# Designing a minibinder for the ribonuclease P protein component

The target is the ribonuclease P protein component from Bacillales.

Target sequence: MERKLRLRSKEDFSRIYRSGKSFANSQFVVYWRRKPDPGLYRLGISVSSKLGGAVVRNRMRRMIKEIVRLNGSRIVEGTDMILIVRKPAISLPYIEMERSVLHVLRKAGLTKGSTPPPAQDRRPYRPGPGGGKPKTPGGAPRAFHCQ

Starting binder, the first template: EPNFIPRSLDVEGKNVEAKAKLLGPEKNGAPFLVAYEEDGKTYYALARLPKGENKLKLDVDIDEETFKIMAQ

In silico complex, binder last:
């Protein structure tokens, strides 16, 4: 299940990095992109050899995969993401790592229902301009545009 | 034809020479894919060029697989 949820191709990674967005906390950096055709999320994990040997890196990958899998229903659909481990993450126990992974995803806007503490947004929808198609007033001076 | 060129990289306050590839036209802090050596080993990272500087600053170390995927 994990194979369908893995980023695999060069084109996918390049697309995420060049045109996607990123956010970082002290332990992780996430790069992501939303696809126009929503579906399951896909995940890539990067753990530099500078952070530890194969045993350490494999443990990090396993923990992060499990954290994301157990919270997969909270992840916004159609998200392709790369989680990159930073050095301070290496020593975290599972509970703290889970908190940090979910924190970076939430701050990146990649979790459903984690309404940020109502910081803000009071735009339930923008009547007309944001939620629907922009409306051109009938009789707008589009004659000026009808060339 | 490798699109990697030598550039200076700041790794936690140390200056090292890296092989660096620009990863497209970013706005501020142009992004680079880098390979550098430390203690005889090769490492890979994402780095940025801060405004007004000519030395890359390390952003985050990555694994070789991610580097190879992005380097194409």

None of these binders has been made or tested, so every structure and binding effect here is a prediction.

## D63Q

Problem: What happens when the binder's loop aspartate D63 becomes glutamine?

Solution: D63Q is predicted to diminish binding sharply. The aspartate hydrogen-bonds to target S46 and forms a salt bridge with target R61. Glutamine, longer and uncharged, only grazes target I45 and R61, and the binder adopts a different pose. A short acid probably serves as an anchor here. D63 stays.

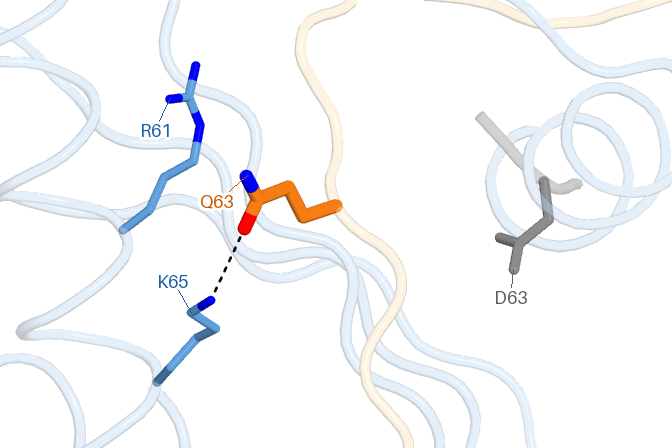
D63Q near target R61 and K65, with the old binder overlaid on the new pose, the old side chain gray, the new one orange and target residues blue. The close-ups each come from a single predicted structure, whose polar contacts are dashed; the description keeps to bonds found in a majority of the models.

## L23F/Y43W

Problem: How do larger aromatic side chains fare in the binder's second and fourth strands?

Solution: Predicted binding is essentially unchanged. Binder position 23 has no lasting contact either way, and W43 lies against target K50 as the tyrosine does. The pose shifts: binder E12 and D59 gain salt bridges to target K87 and R86, while binder D63 lets go of target S46. These changes may cancel out, and the template stands.

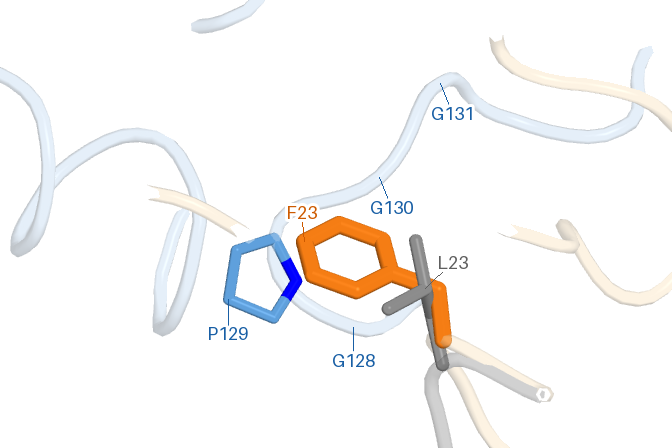
L23F with target G128, P129, G130 and G131, the old binder overlaid on the new pose.

## I69F

Problem: What does phenylalanine do in place of I69 in the binder's helix?

Solution: The model finds this variant about as likely to bind as the template. Both side chains rest against target K10 and F13, and binder T66 settles closer to target S46. The patch seems to accept either hydrophobic shape, so I69 remains.

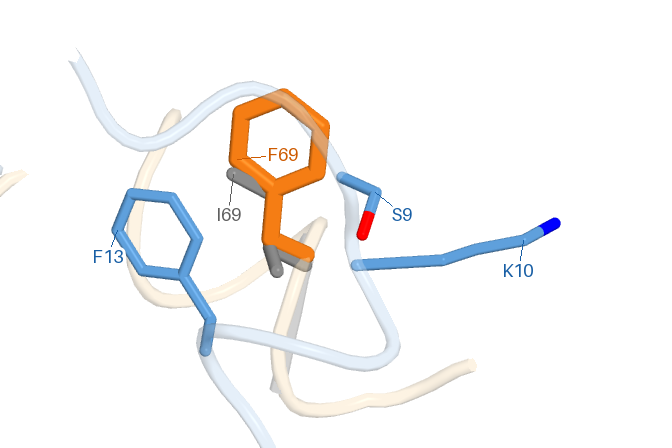
I69F beside target S9, K10 and F13.

## L58F

Problem: Does it matter whether the binder's fifth strand carries leucine or phenylalanine at position 58?

Solution: L58F is predicted to boost binding, and it becomes the template. Neither residue keeps contact with the target, so the effect is presumably indirect. Binder P31 now meets target R18, and the backbone of binder A47 hydrogen-bonds to target Y17. Against that, hydrophobic contacts with target V29, Y31 and I84 fall away, and binder K21 comes near the like-charged target K10.

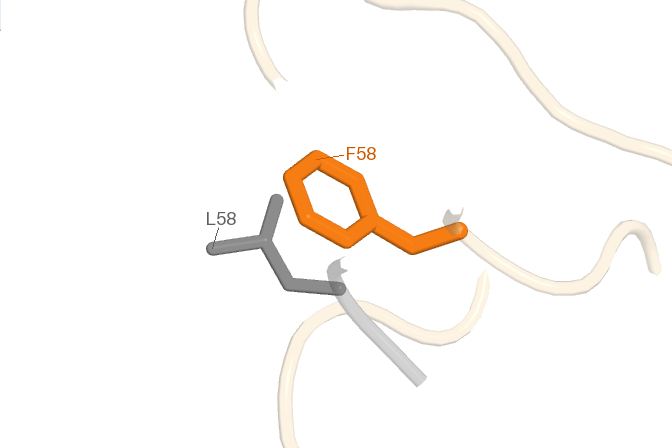
L58F, with no target residue close enough to draw.

## D10E/M70F

Problem: What follows from a longer acid in the binder's first strand and an aromatic ring in its helix?

Solution: The pair is less likely to bind, by the model, and is dropped. Binder position 10 stays off the interface. M70 touches target F13, whereas F70 also reaches target S14 and Y17, and binder D59 loses its packing against Y17. The broader contact brings no net gain, though this variant alone cannot show which substitution is responsible.

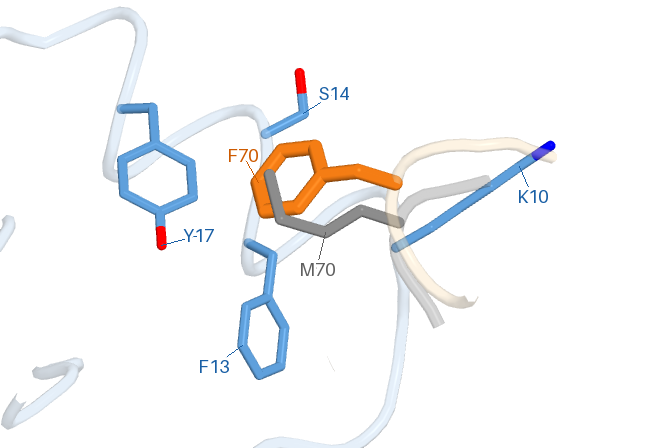
M70F among target K10, F13, S14 and Y17.

## D59E/I62G

Problem: How does the binder respond to a longer acid in its fifth strand and a glycine in the following loop?

Solution: Predicted binding falls steeply, and the variant cannot be placed reliably on the target, so its contacts are unknown. In the template, which is kept, D59 hydrogen-bonds to target Y17, while I62 brushes target S46, S48 and I84. Glutamate might misplace that hydrogen bond, or glycine might loosen the loop.

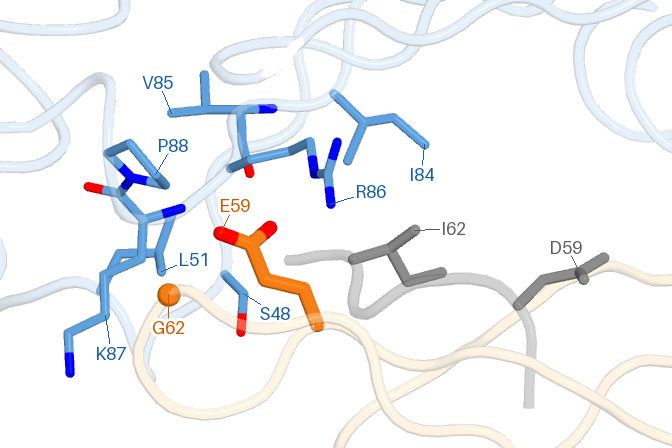
D59E/I62G overlaid on the template's pose, near target S48, I84, R86 and K87.

## K21E/M70F

Problem: What if M70F is paired with a charge reversal in the binder's second strand?

Solution: This combination is predicted to diminish binding and is not retained. E21 removes the like-charge approach to target K10 but finds no partner. The pose shifts, and F70 lies against target Y17 and I82 instead of F13. Any electrostatic relief is apparently outweighed.

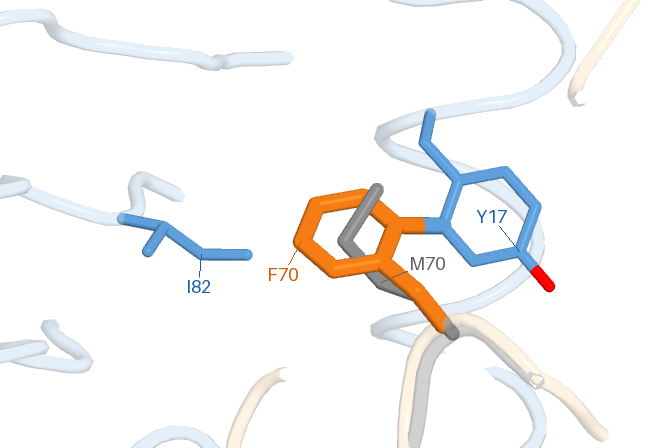
M70F beside target Y17 and I82, the old binder overlaid on the new pose.

## E26T

Problem: What is the effect of replacing the binder's loop glutamate E26 with threonine?

Solution: By the model, E26T is less likely to bind, so E26 stays. Neither side chain holds a target contact, although binder V60 loses touch with target Y31. The contacts offer no clear explanation.

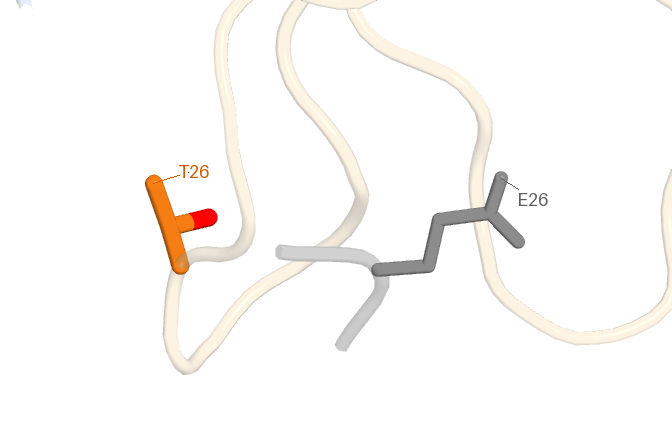
E26T with the old binder overlaid on the new pose and no target residue close enough to draw.

## L46F/M70R

Problem: How does a phenylalanine in the binder's fourth strand combine with an arginine in its helix?

Solution: The model predicts greatly diminished binding, and the template stands. F46 meets target Y17 as the leucine does, but R70 gives up methionine's contact with target F13. In the shifted pose, binder F67 takes up target K10 and F13, while binder D63 loses a hydrogen bond to target S46. Arginine may suit this lysine- and arginine-rich target poorly, though its effect is not isolated.

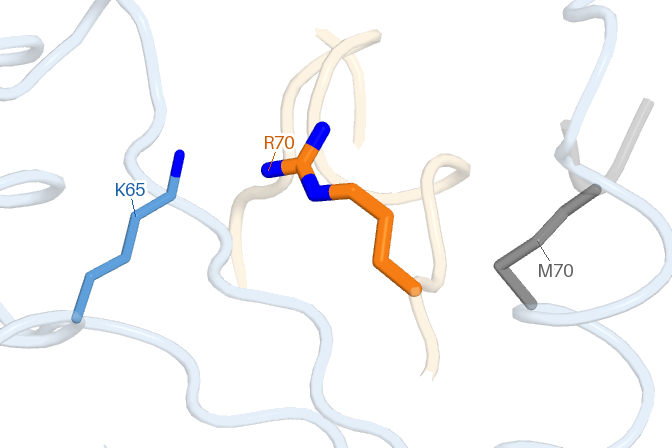
M70R near target K65, the old binder overlaid on the new pose.

## M70F

Problem: What does M70F do on its own in the binder's helix?

Solution: Alone, it is predicted to diminish binding, so methionine stays. The ring spreads from target F13 to S14 and Y17, and the pose shifts. Binder P31 leaves target R18, and binder A47 loses its backbone hydrogen bond to Y17. Flexible methionine probably fits here with less disturbance to its neighbors.

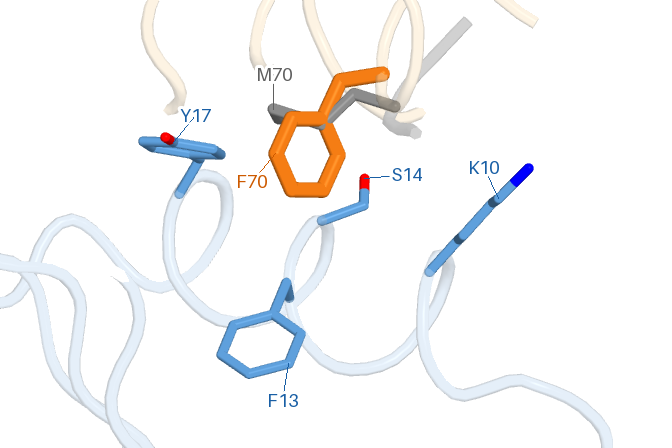
M70F against target F13, S14 and Y17, with K10 nearby.

## S8E/K21M

Problem: What comes of adding an acid to the binder's first strand and removing a positive charge from its second?

Solution: This variant is more likely to bind, by the model, and both substitutions enter the template. M21 lightly touches target K10 without lysine's repulsion, and binder R48 gains a hydrogen bond to the backbone of target R18. Position 8 has no lasting contact before or after. A more negative binder plausibly suits this basic target, but the credit cannot be divided.

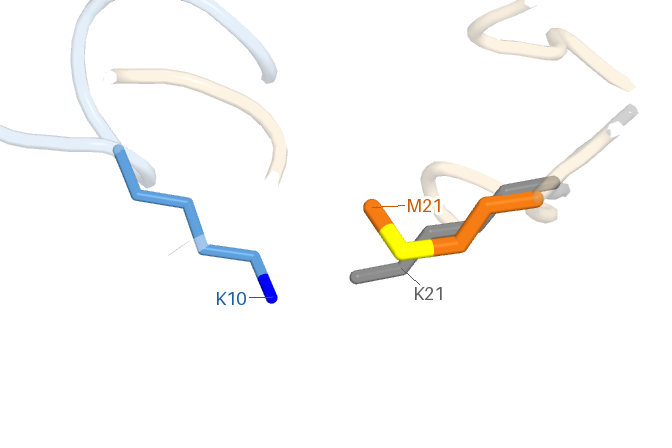
K21M next to target K10.

## M70F with E8 and M21 in place

Problem: How does M70F behave in the updated template?

Solution: Here it is predicted to diminish binding severely, and it is again set aside. F70 trades target F13 for Y17. Binder A47, R48 and Q72 lose hydrogen bonds to target Y17, R18 and K10, respectively. The ring again seems to unsettle the binder's hold along this target helix.

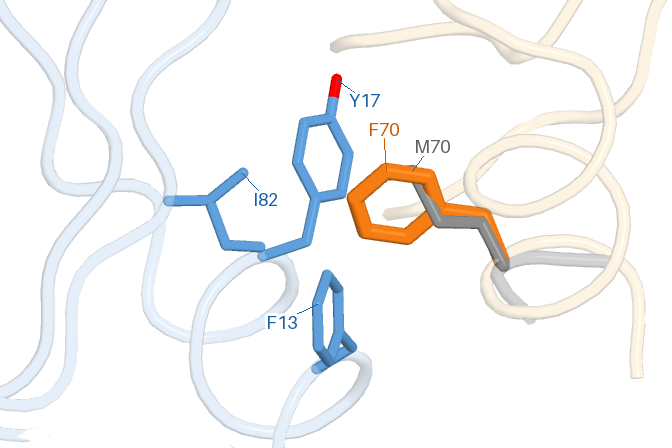
M70F with target F13, Y17 and I82, the old binder overlaid on the new pose.

## R48V/D61Q

Problem: What happens when the binder's fourth and fifth strands each lose a charge?

Solution: Predicted binding declines, and neither substitution is kept. Binder R48 hydrogen-bonds to the backbone of target Y17 and R18, which valine's side chain cannot do; V48 touches target P124 instead. Binder Q61 rests against target S48 and K50 but lacks aspartate's salt bridge to K50. Either loss could account for the result.

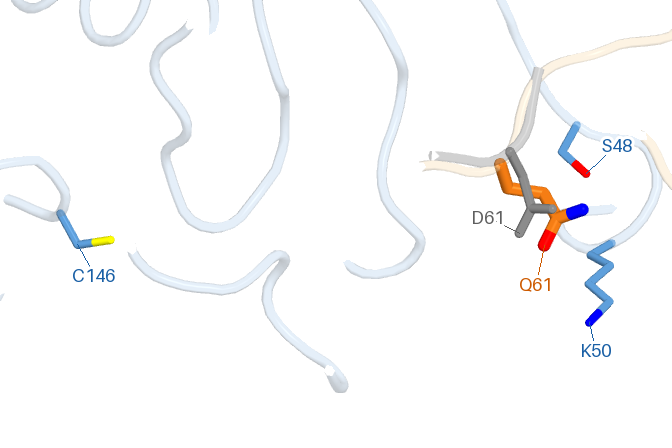
D61Q near target S48, K50 and C146.

## L23F

Problem: What does L23F do alone in the second strand of the current template?

Solution: The variant is far less likely to bind, by the model, so L23 remains. Leucine lies against target Y17, and phenylalanine extends to target S14 as well. The pose shifts, parting binder R48 from Y17 and binder P31 from target R18. In L23F/Y43W this position was off the interface, so the extra bulk may matter only once it faces the target.

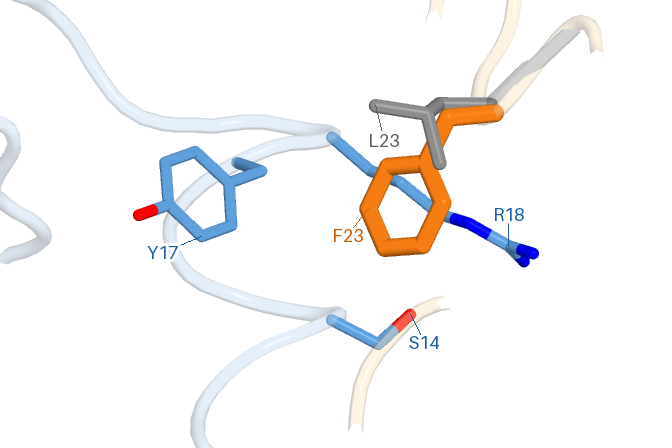
L23F beside target S14, Y17 and R18, the old binder overlaid on the new pose.

## D10E/P31A

Problem: How does D10E fare alongside a proline-to-alanine change in the binder's third strand?

Solution: Together they are predicted to boost binding, and both join the template. A31 keeps proline's contacts with target Y17 and R18, and binder E10 remains off the interface. Binder L23 gains contact with R18, while binder A47 and R48 lose hydrogen bonds to Y17 and R18, respectively. Alanine may let the strand settle more easily, but the contacts do not establish a cause.

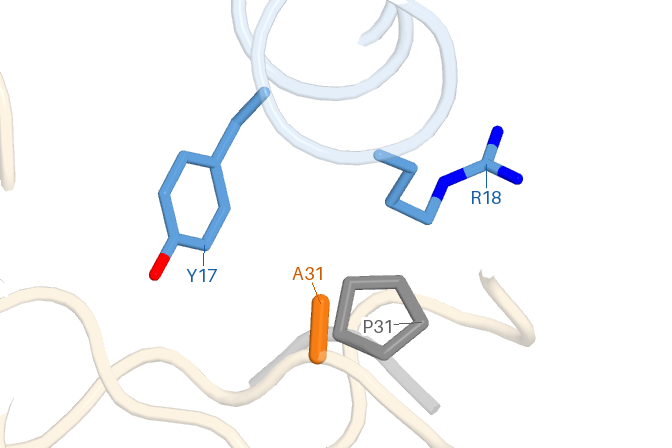
P31A against target Y17 and R18.

## K57A/D63E

Problem: What results from trimming a lysine in the binder's fifth strand and lengthening its loop aspartate?

Solution: A large drop in binding is predicted, and the template is unchanged. Binder position 57 has no lasting contact either way. E63 keeps the salt bridge to target R61 and the hydrogen bond to target V47's backbone, but loses its hydrogen bonds to target S46 in a different pose. Read with D63Q, this suggests that length matters as well as charge, although K57A may contribute.

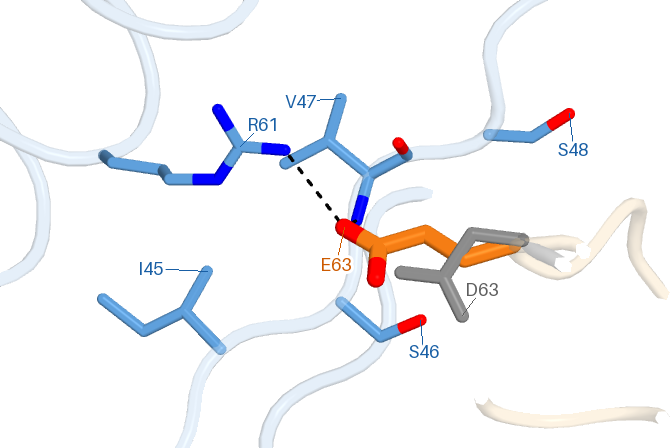
D63E among target S46, V47 and R61, the old binder overlaid on the new pose.

## E38V/I62F

Problem: What is the effect of a valine in the binder's third strand with a phenylalanine at loop position 62?

Solution: By the model, this variant is much less likely to bind, and it is discarded. V38 forfeits glutamate's salt bridge with target K50. F62 moves from isoleucine's light contacts with target S46, S48 and I84 onto target Y17. The pose shifts, and binder A31 and D59 lose interactions with Y17. Lost charge pairing and added bulk are both plausible causes.

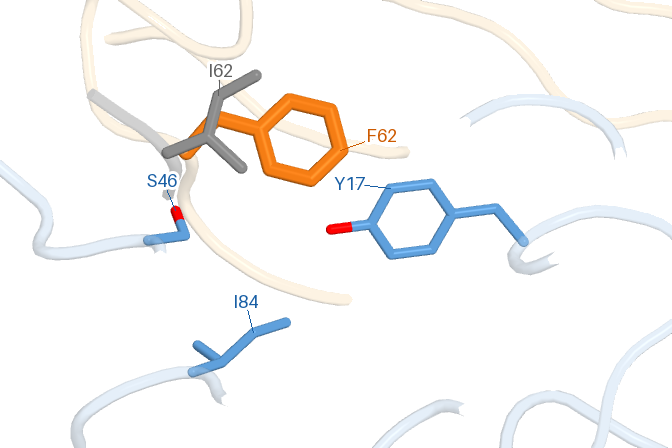
I62F with target Y17, S46 and I84.

## The final template

The best design carries S8E/D10E/K21M/P31A/L58F. It is far more likely to bind than the starting binder, by the model, and its interface is predicted with confidence.

Final sequence: EPNFIPRELEVEGKNVEAKAMLLGPEKNGAAFLVAYEEDGKTYYALARLPKGENKLKFDVDIDEETFKIMAQ

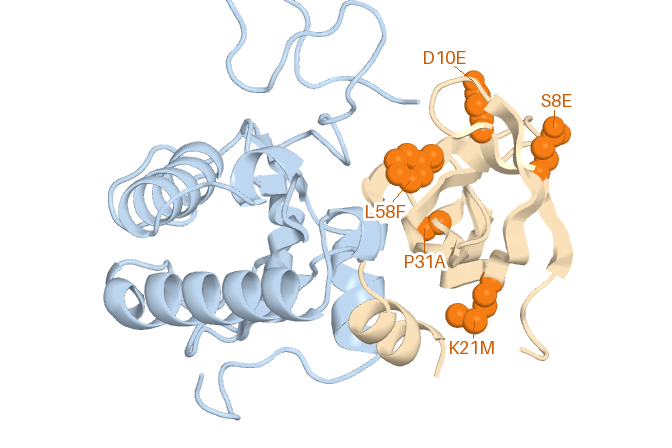
The whole final complex, with the target pale blue, the binder pale orange and side chains that differ from the start as orange spheres.

## What this target wants

The predictions favor acids facing the target's positive charges. Binder D63 pairs with target R61 and hydrogen-bonds to target S46 and V47, supported by binder E65 and T66. Binder E38 and D61 pair with target K50, which binder Y36 and Y43 also contact.

Around target Y17 and R18, the model prefers modest nonpolar side chains at binder L23, A31 and L46, with hydrogen bonds from binder R48 and D59. Binder I69 and M70 cover target F13, and binder V60 meets target Y31 and I84. Phenylalanine is favored at binder position 58, despite making no lasting target contact.

The predictions argue against lengthening or neutralizing binder D63, and against phenylalanine at binder position 70 or, once it faces the target, position 23. More tentatively, since these changes came in pairs, they discourage removing the acids around target K50, replacing binder I62, or keeping a positive charge beside target K10.